Student: The target is EthD, an ethyl tert-butyl ether degradation protein from Chitinophagaceae, and the starting design is a 64-residue minibinder.

Target: MYKVTVLYEHPTDPDAFEKHFKEHHLPLAQAMARMSRIEITRFETSADGGKPAYYRMAEIFFTSKQVMEETMGSPEGQATINDLHNLTTTGVKILLGNVE

Starting design: QPFSAEEYVNMVADRLAEKMPPEQAENVMEYLRGSKSPEQFERRLRIMLGFAGIPFEDVGDALQ

A model of the two together, with the target as the first chain:
């Protein structure tokens, strides 16, 4: 398994973020037919009880690094990636790796 | 005039250096240079440019 992890910084307007995420971004991501699954997290707290460093996390799973690259490089993958720049103005961290 | 894969890779490296900080450009090029085929190189380039919000045609068009 190979995974792309997207960590969303706290948005300036969470309601606008949630609307765009649900109505536009997730449908684009779900059109990536070769994705094995997607898991979405809304962080509530950190271990010290304080505000989490990130607002949300998306984890996109693929059977291999090659399938990830073919999927993310496809028109559907590119549309999803490009929409990140419409979704958030406060930024993202993107991490790619093997699931062991 | 056709040019070698090495010439194309060097062109991409130069254009990345114009579009992003030097450290980021070097990291992207390390990932791209690990490619085992021209097709894999292009896919990787499209992914990394997408993450950076940079149009593919600004970096990866062979005529530039």
């Amino acid at each position: 398994m190979y995974k792309v992890t997207v960590l969303y910084e706290h948005p300036t307007d969470p309601d606008a973020f949630e609307k765009h995420f649900k109505e536009h971004h997730l449908p684009l991501a779900q059109a990536m037919a070769r994705m094995s699954r997607i898991e979405i997290t809304r962080f509530e707290t950190s271990a010290d009880g304080g505000k989490p460093a990130y607002y949300r996390m998306a984890e996109i799973f693929f059977t291999s690094k090659q399938v990830m690259e073919e999927t993310m490089g496809s028109p559907e993958g590119q549309a999803t990636i490009n929409d990140l720049h419409n979704l958030t103005t406060t930024g993202v961290k993107i991490l790619l790796g093997n699931v062991e | 005039q056709p040019f070698s894969a090495e010439e194309y890779v060097n062109m991409v490296a130069d254009r990345l250096a114009e579009k992003m900080p030097p450290e980021q450009a070097e990291n992207v090029m390390e990932y791209l240079r690990g490619s085992k085929s021209p097709e894999q190189f292009e896919r990787r380039l499209r992914i990394m440019l997408g993450f950076a919000g940079i149009p593919f045609e600004d970096v990866g068009d062979a005529l530039q």

How does it sit?

Tutor: Every structure and binding effect here is a computer prediction, not a measurement. The binder leans mainly on its third helix. Its Phe51 rests against the target's hydrophobic Met72, Ile81, Ile94 and Leu96, and its Ile47 against Glu69, Met72 and Gly73. Target Glu69 also makes a salt bridge with binder Arg44 and hydrogen bonds with Gln40 and second-helix Tyr31. Binder Arg43 lies against Glu70, while backbone hydrogen bonds join binder Arg46 to Gln78, and binder Gly50 and loop residue Gly53 to His85.

Student: Each trial edits the best binder so far, the incumbent. Is Gln40Arg/Arg44Lys/Phe51Trp harmful or helpful?

Tutor: Harmful, the prediction says. Two partners of target Glu69 change as the ring facing Met72 grows. The variant has no reliable placement, so the cause stays open.

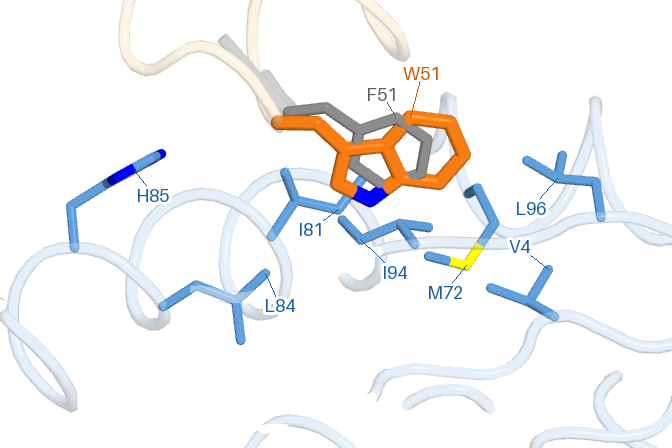
Phe51Trp near target Met72, Ile81 and Ile94, with the old side chain gray, the new orange and target residues blue. These views use one predicted model apiece and draw its polar contacts as dashes; a bond that most other predictions lack is treated as absent in the text.

Student: Which way does Gln40Met/Gly50Asp/Phe51Tyr shift affinity?

Tutor: Sharply downward, as modelled. Methionine gives up Gln40's hydrogen bond, while a charge and a hydroxyl arrive near hydrophobic surface. Any could hurt, and the new pose is uncertain.

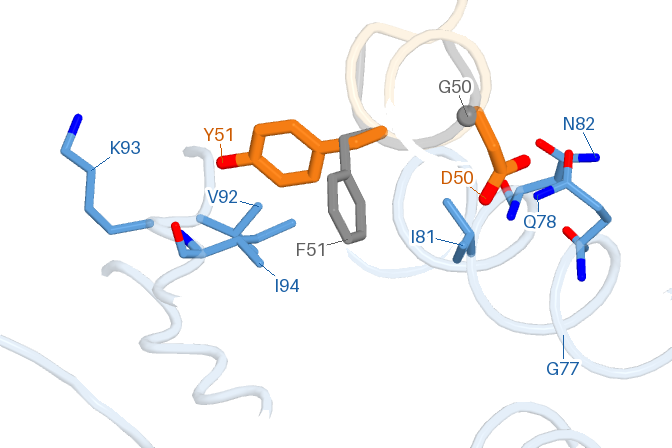
Phe51Tyr and Gly50Asp laid onto the earlier pose, near target Gln78, Ile81 and Ile94.

Student: Any binding benefit from Arg44Val?

Tutor: No predicted benefit, no harm, so the incumbent stays. The salt bridge to target Glu69 goes, and valine only grazes Asn82 in a shifted pose that also loses the Tyr31 and Arg46 hydrogen bonds. Arg44 was near the target's positive Lys65, so relieved repulsion might offset some of that.

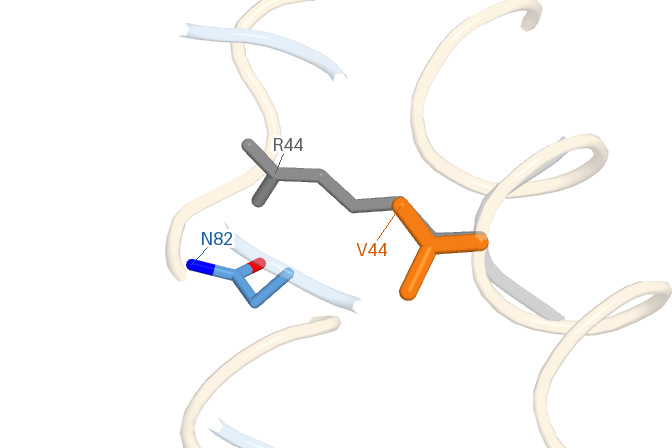
Arg44Val near target Asn82, with the old binder laid onto the new pose.

Student: For Arg44Leu/Ile47Leu, which way does binding go?

Tutor: Downward: predicted binding deteriorates, and the pose is unresolved. Since losing Arg44 alone is tolerated, I suspect leucine fits target Met72 and Gly73 less well than isoleucine, but neither edit is isolated.

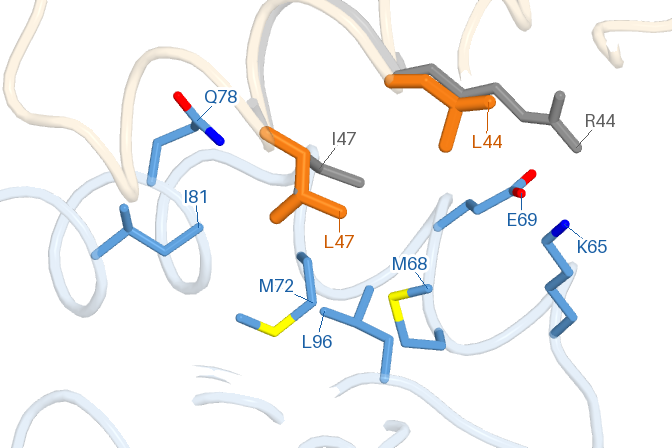
Ile47Leu and Arg44Leu near target Lys65, Glu69 and Met72.

Student: Is Gln40Glu/Arg46Met/Phe51Leu likely to strengthen binding?

Tutor: No, it probably weakens it greatly. With no dependable pose, I can only suggest that Glu40 repels target Glu69, that Met46 suits Gln78 less, or that leucine underfills the ring's place.

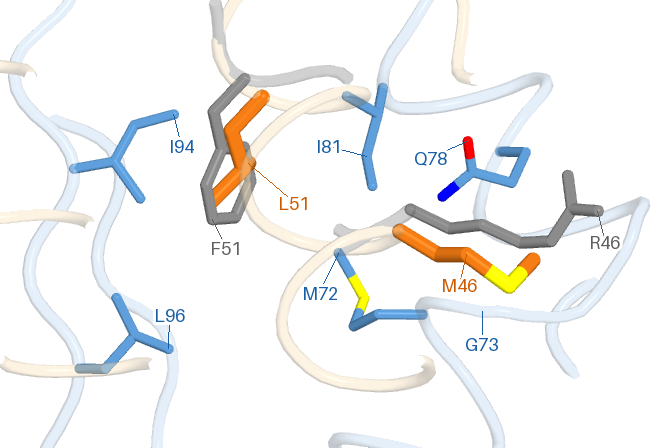
Phe51Leu and Arg46Met near target Met72, Gln78 and Ile81.

Student: True or false: Tyr31Gln/Arg43Gly/Arg46Asn would cost the binder some binding.

Tutor: True, a large loss is predicted, with no settled pose. Side chains that reached target Glu69, Glu70 and Gln78 all shorten or vanish, and glycine may also loosen the helix.

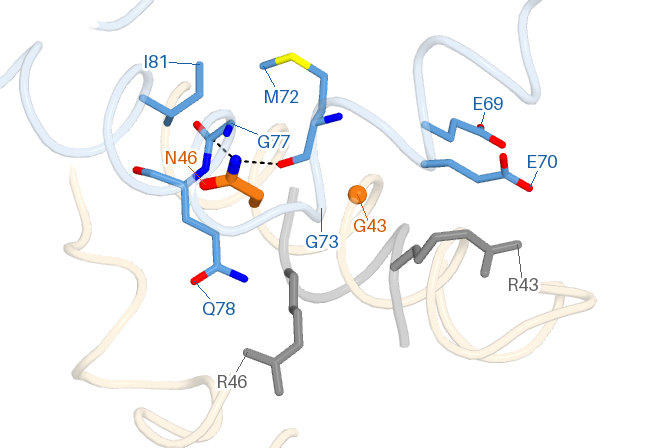
Arg46Asn and Arg43Gly near target Glu69, Glu70 and Gln78.

Student: Is Ile47Arg harmful or helpful?

Tutor: Very harmful, apparently. Isoleucine lies close against target Glu69, Met72 and Gly73. Despite the nearby glutamates, that spot seems ill suited to a long, charged side chain, though the new pose is doubtful.

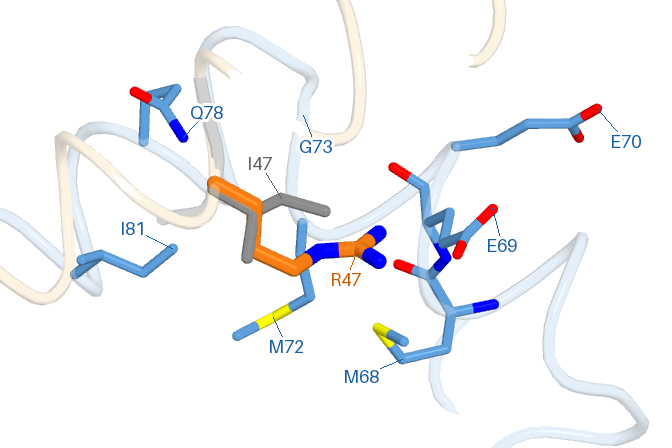
Ile47Arg laid onto the earlier pose, near target Glu69, Met72 and Gly73.

Student: Predict how Gln40Arg/Arg43Lys shifts affinity.

Tutor: Downward; affinity likely drops. Both new residues are positive, replacing partners of target Glu69 and Glu70, yet no convincing pose emerges. Matching charges is evidently not enough.

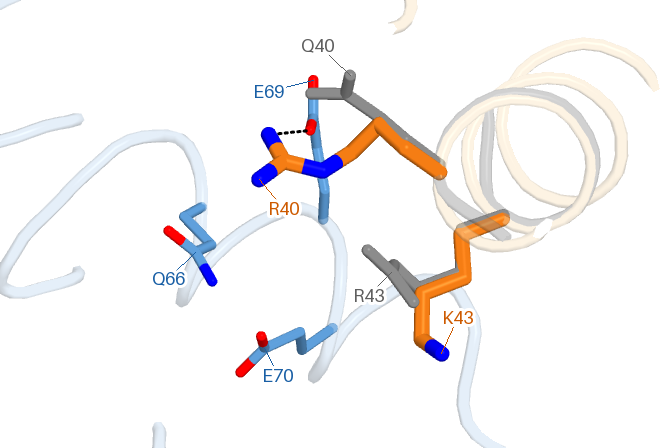
Arg43Lys and Gln40Arg near target Gln66, Glu69 and Glu70.

Student: Any binding benefit from Arg46His/Gly53Tyr?

Tutor: None; it's a predicted liability. Histidine has less reach toward target Gln78, and tyrosine adds a rigid ring by His85. The placement is too uncertain to say which matters.

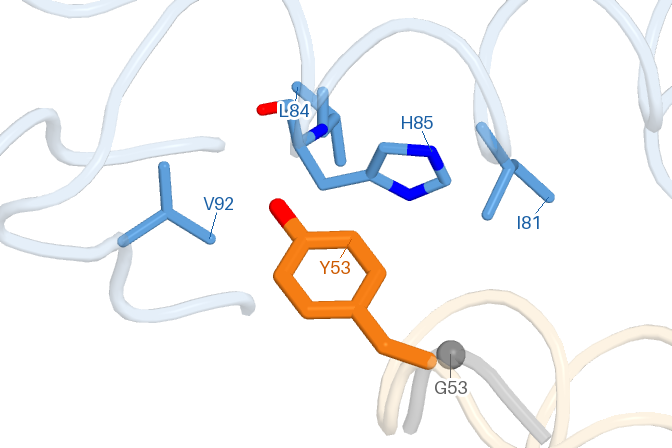
Gly53Tyr near target Leu84, His85 and Val92.

Student: For Phe51Tyr alone, in which direction does binding change?

Tutor: Downward, by prediction. The only addition is a hydroxyl, on a ring surrounded by target Met72, Ile81, Ile94 and Leu96. Burying it without a partner is a plausible cost, although no firm pose confirms that.

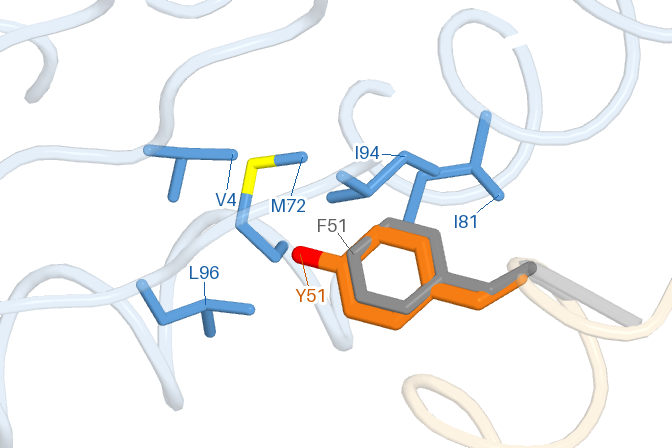
Phe51Tyr near target Met72, Ile81, Ile94 and Leu96.

Student: Is Gln40Asn/Gly53Glu likely to strengthen binding?

Tutor: No, it probably weakens it severely. Asparagine may fall short of target Glu69, and glutamate brings charge to the loop by His85. Without a trustworthy pose, both are guesses.

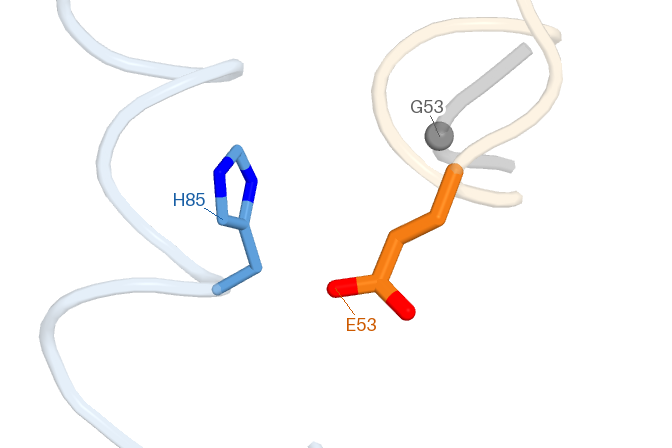
Gly53Glu beside target His85.

Student: True or false: Arg43Glu/Arg46Thr/Gly53His would cost some binding.

Tutor: True, binding is expected to fall. Glu43 could repel target Glu70, threonine offers Gln78 less surface, and histidine might crowd His85. The modelled complex is too unsure to separate them.

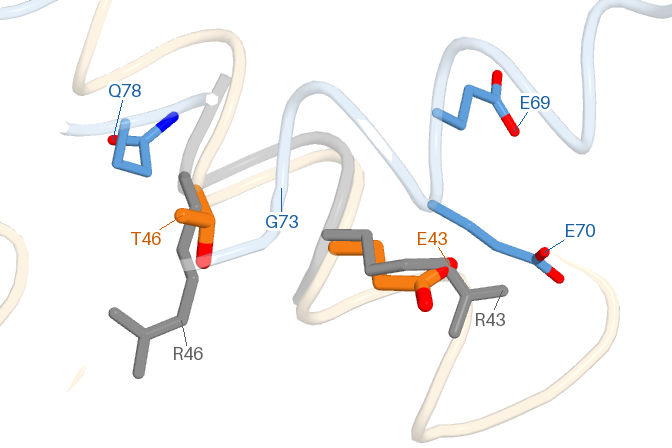
Arg43Glu and Arg46Thr near target Glu69, Glu70 and Gln78.

Student: Is Met11Arg/Pro38Arg harmful or helpful?

Tutor: Helpful, the prediction says, and this becomes the incumbent. Position 11 in the first helix and position 38 in the third make no lasting target contact before or after, so contacts don't explain the gain.

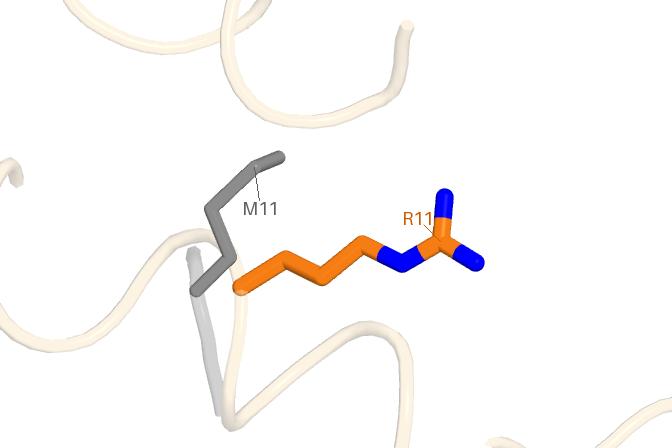
Met11Arg, with no target residue close enough to draw.

Student: Which way does Met48Leu/Phe51Trp/Gly53Met shift affinity?

Tutor: Upward; affinity likely rises, and all three carry forward. Trp51 keeps phenylalanine's partners and also reaches target Val4. Met53 trades a backbone hydrogen bond for packing against Leu84 and His85, while position 48 stays out of steady contact. Binder Tyr31 now also rests on Lys65 and Leu96, though the Arg46 and Gly50 backbone bonds disappear.

Fuller hydrophobic packing probably outweighs those losses, but no single edit can take the credit. Phe51Trp also appears in the first trial's weaker variant, so its context seems to matter.

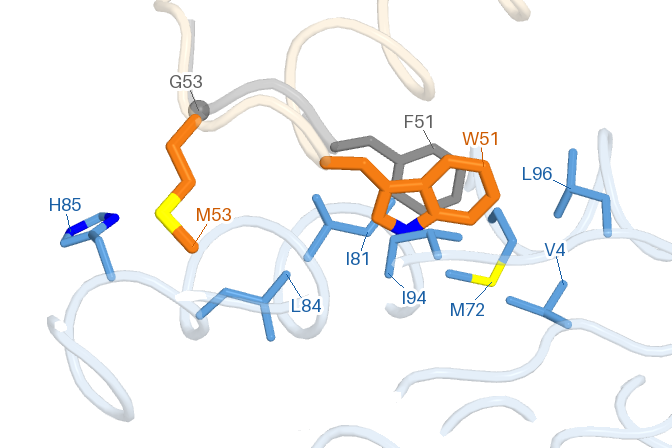
Phe51Trp and Gly53Met near target Val4, Met72, Leu84 and His85.

Student: Any binding benefit from Asn27Asp?

Tutor: Yes, a predicted benefit, and it joins the incumbent. Neither residue at this second-helix position steadily touches the target. The added charge may act within the binder, but the contacts give no explanation.

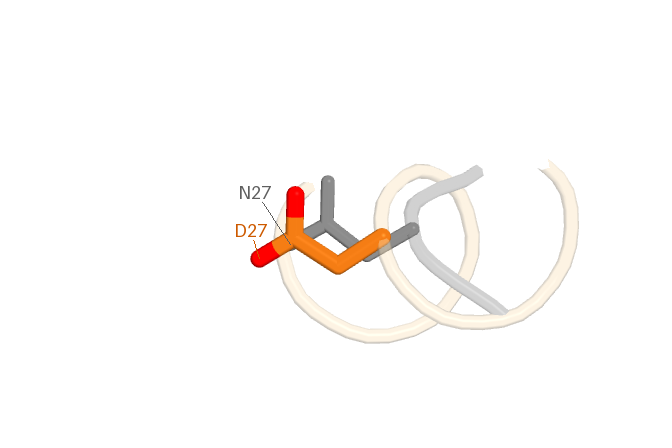
Asn27Asp, with no target residue near enough to show.

Student: For Arg43Lys/Met53Phe, which way does binding go?

Tutor: Downward: modelled binding deteriorates. Arg43 lies against target Glu69 and Glu70, whereas lysine meets Gly73 instead. Phe53 keeps Leu84 and His85 and adds Thr88 and Val92, so touching more residues guarantees nothing. Leaving the glutamates may be the cost, which fits the earlier Arg43Lys variant, but that edit never appears alone.

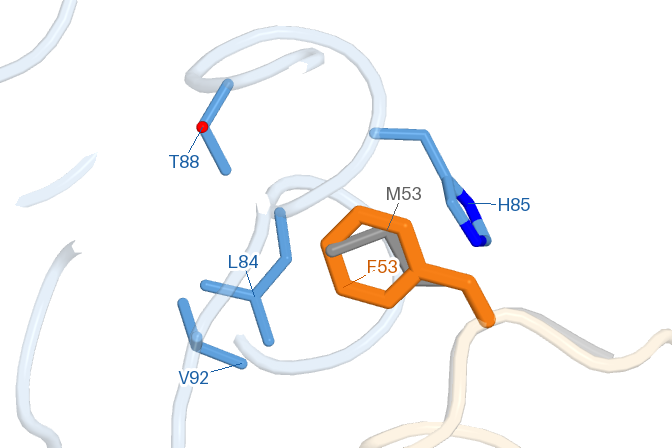
Met53Phe near target Leu84, His85, Thr88 and Val92.

Student: Is Trp51Leu likely to strengthen binding?

Tutor: No, it probably weakens it a great deal. Leucine keeps target Ile81 and Ile94 but loses Val4, Met72 and Leu96. Being hydrophobic seems insufficient here without the breadth of an aromatic ring.

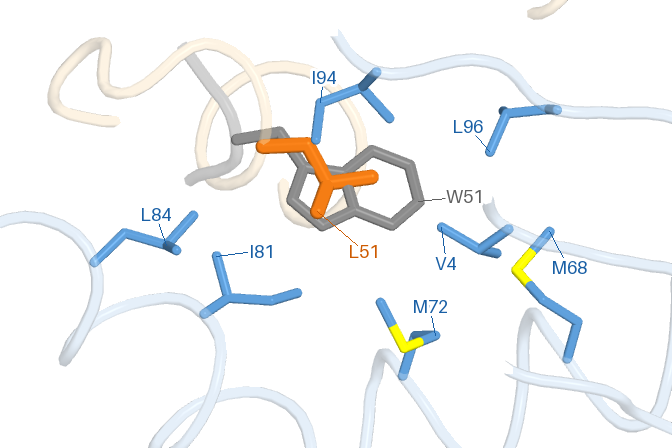
Trp51Leu near target Val4, Met72, Ile81, Ile94 and Leu96.

Student: True or false: Arg46Tyr/Ile47Phe/Met53Gln would cost some binding.

Tutor: True, a heavy loss is predicted, with no clear pose. Arg46 only brushes target Gln78 in the incumbent, so likelier suspects are phenylalanine crowding Met72 and Gly73, or polar glutamine facing Leu84.

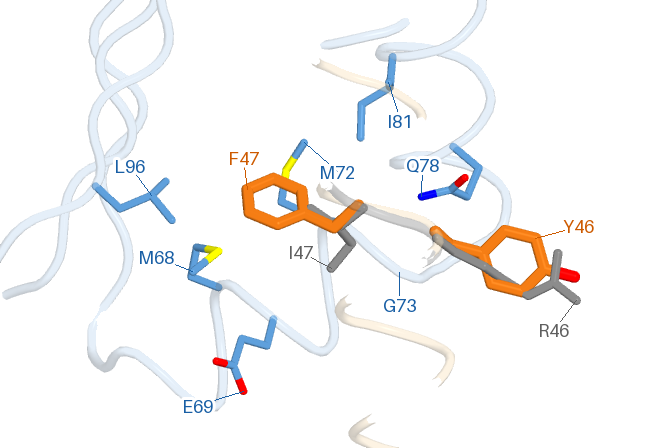
Ile47Phe and Arg46Tyr near target Met72, Gly73 and Gln78.

Student: Which design is best overall?

Tutor: The one carrying Met11Arg/Asn27Asp/Pro38Arg/Met48Leu/Phe51Trp/Gly53Met. It is predicted to bind far better than the start, with a confidently modelled interface.

Final design: QPFSAEEYVNRVADRLAEKMPPEQAEDVMEYLRGSKSREQFERRLRILLGWAMIPFEDVGDALQ

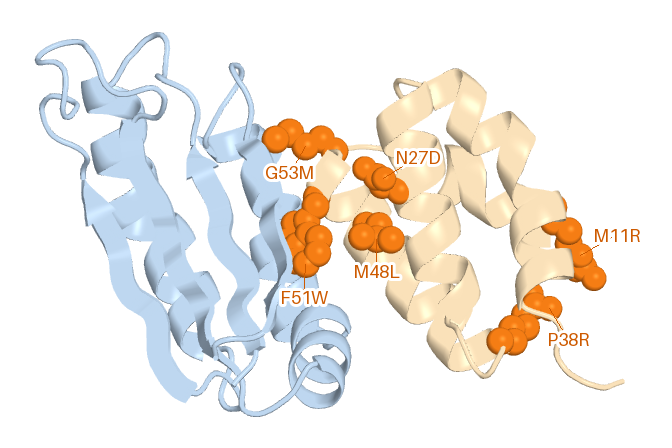
The whole final complex, target pale blue and binder pale orange, with side chains that differ from the start as orange spheres.

Student: So what does this target want from a binder?

Tutor: The predictions favor a broad aromatic at binder position 51, tryptophan in the best design, covering target Val4, Met72, Ile81, Ile94 and Leu96. Beside it they favor isoleucine at 47 against Met72 and Gly73, and methionine at 53 along Leu84 and His85, though that methionine is never tested alone.

At the acidic edge, they favor keeping binder Tyr31 hydrogen-bonded to target Glu69 and Arg43 against Glu69 and Glu70, on evidence from combined edits. Arg44 supplies a salt bridge but appears replaceable. Arg11, Asp27 and Arg38 accompany predicted gains without steady target contact.

The clearest things to avoid are leucine or tyrosine at 51 and arginine at 47. Every variant that changes Gln40 or Arg46 also fares worse, although always with other edits that may be responsible.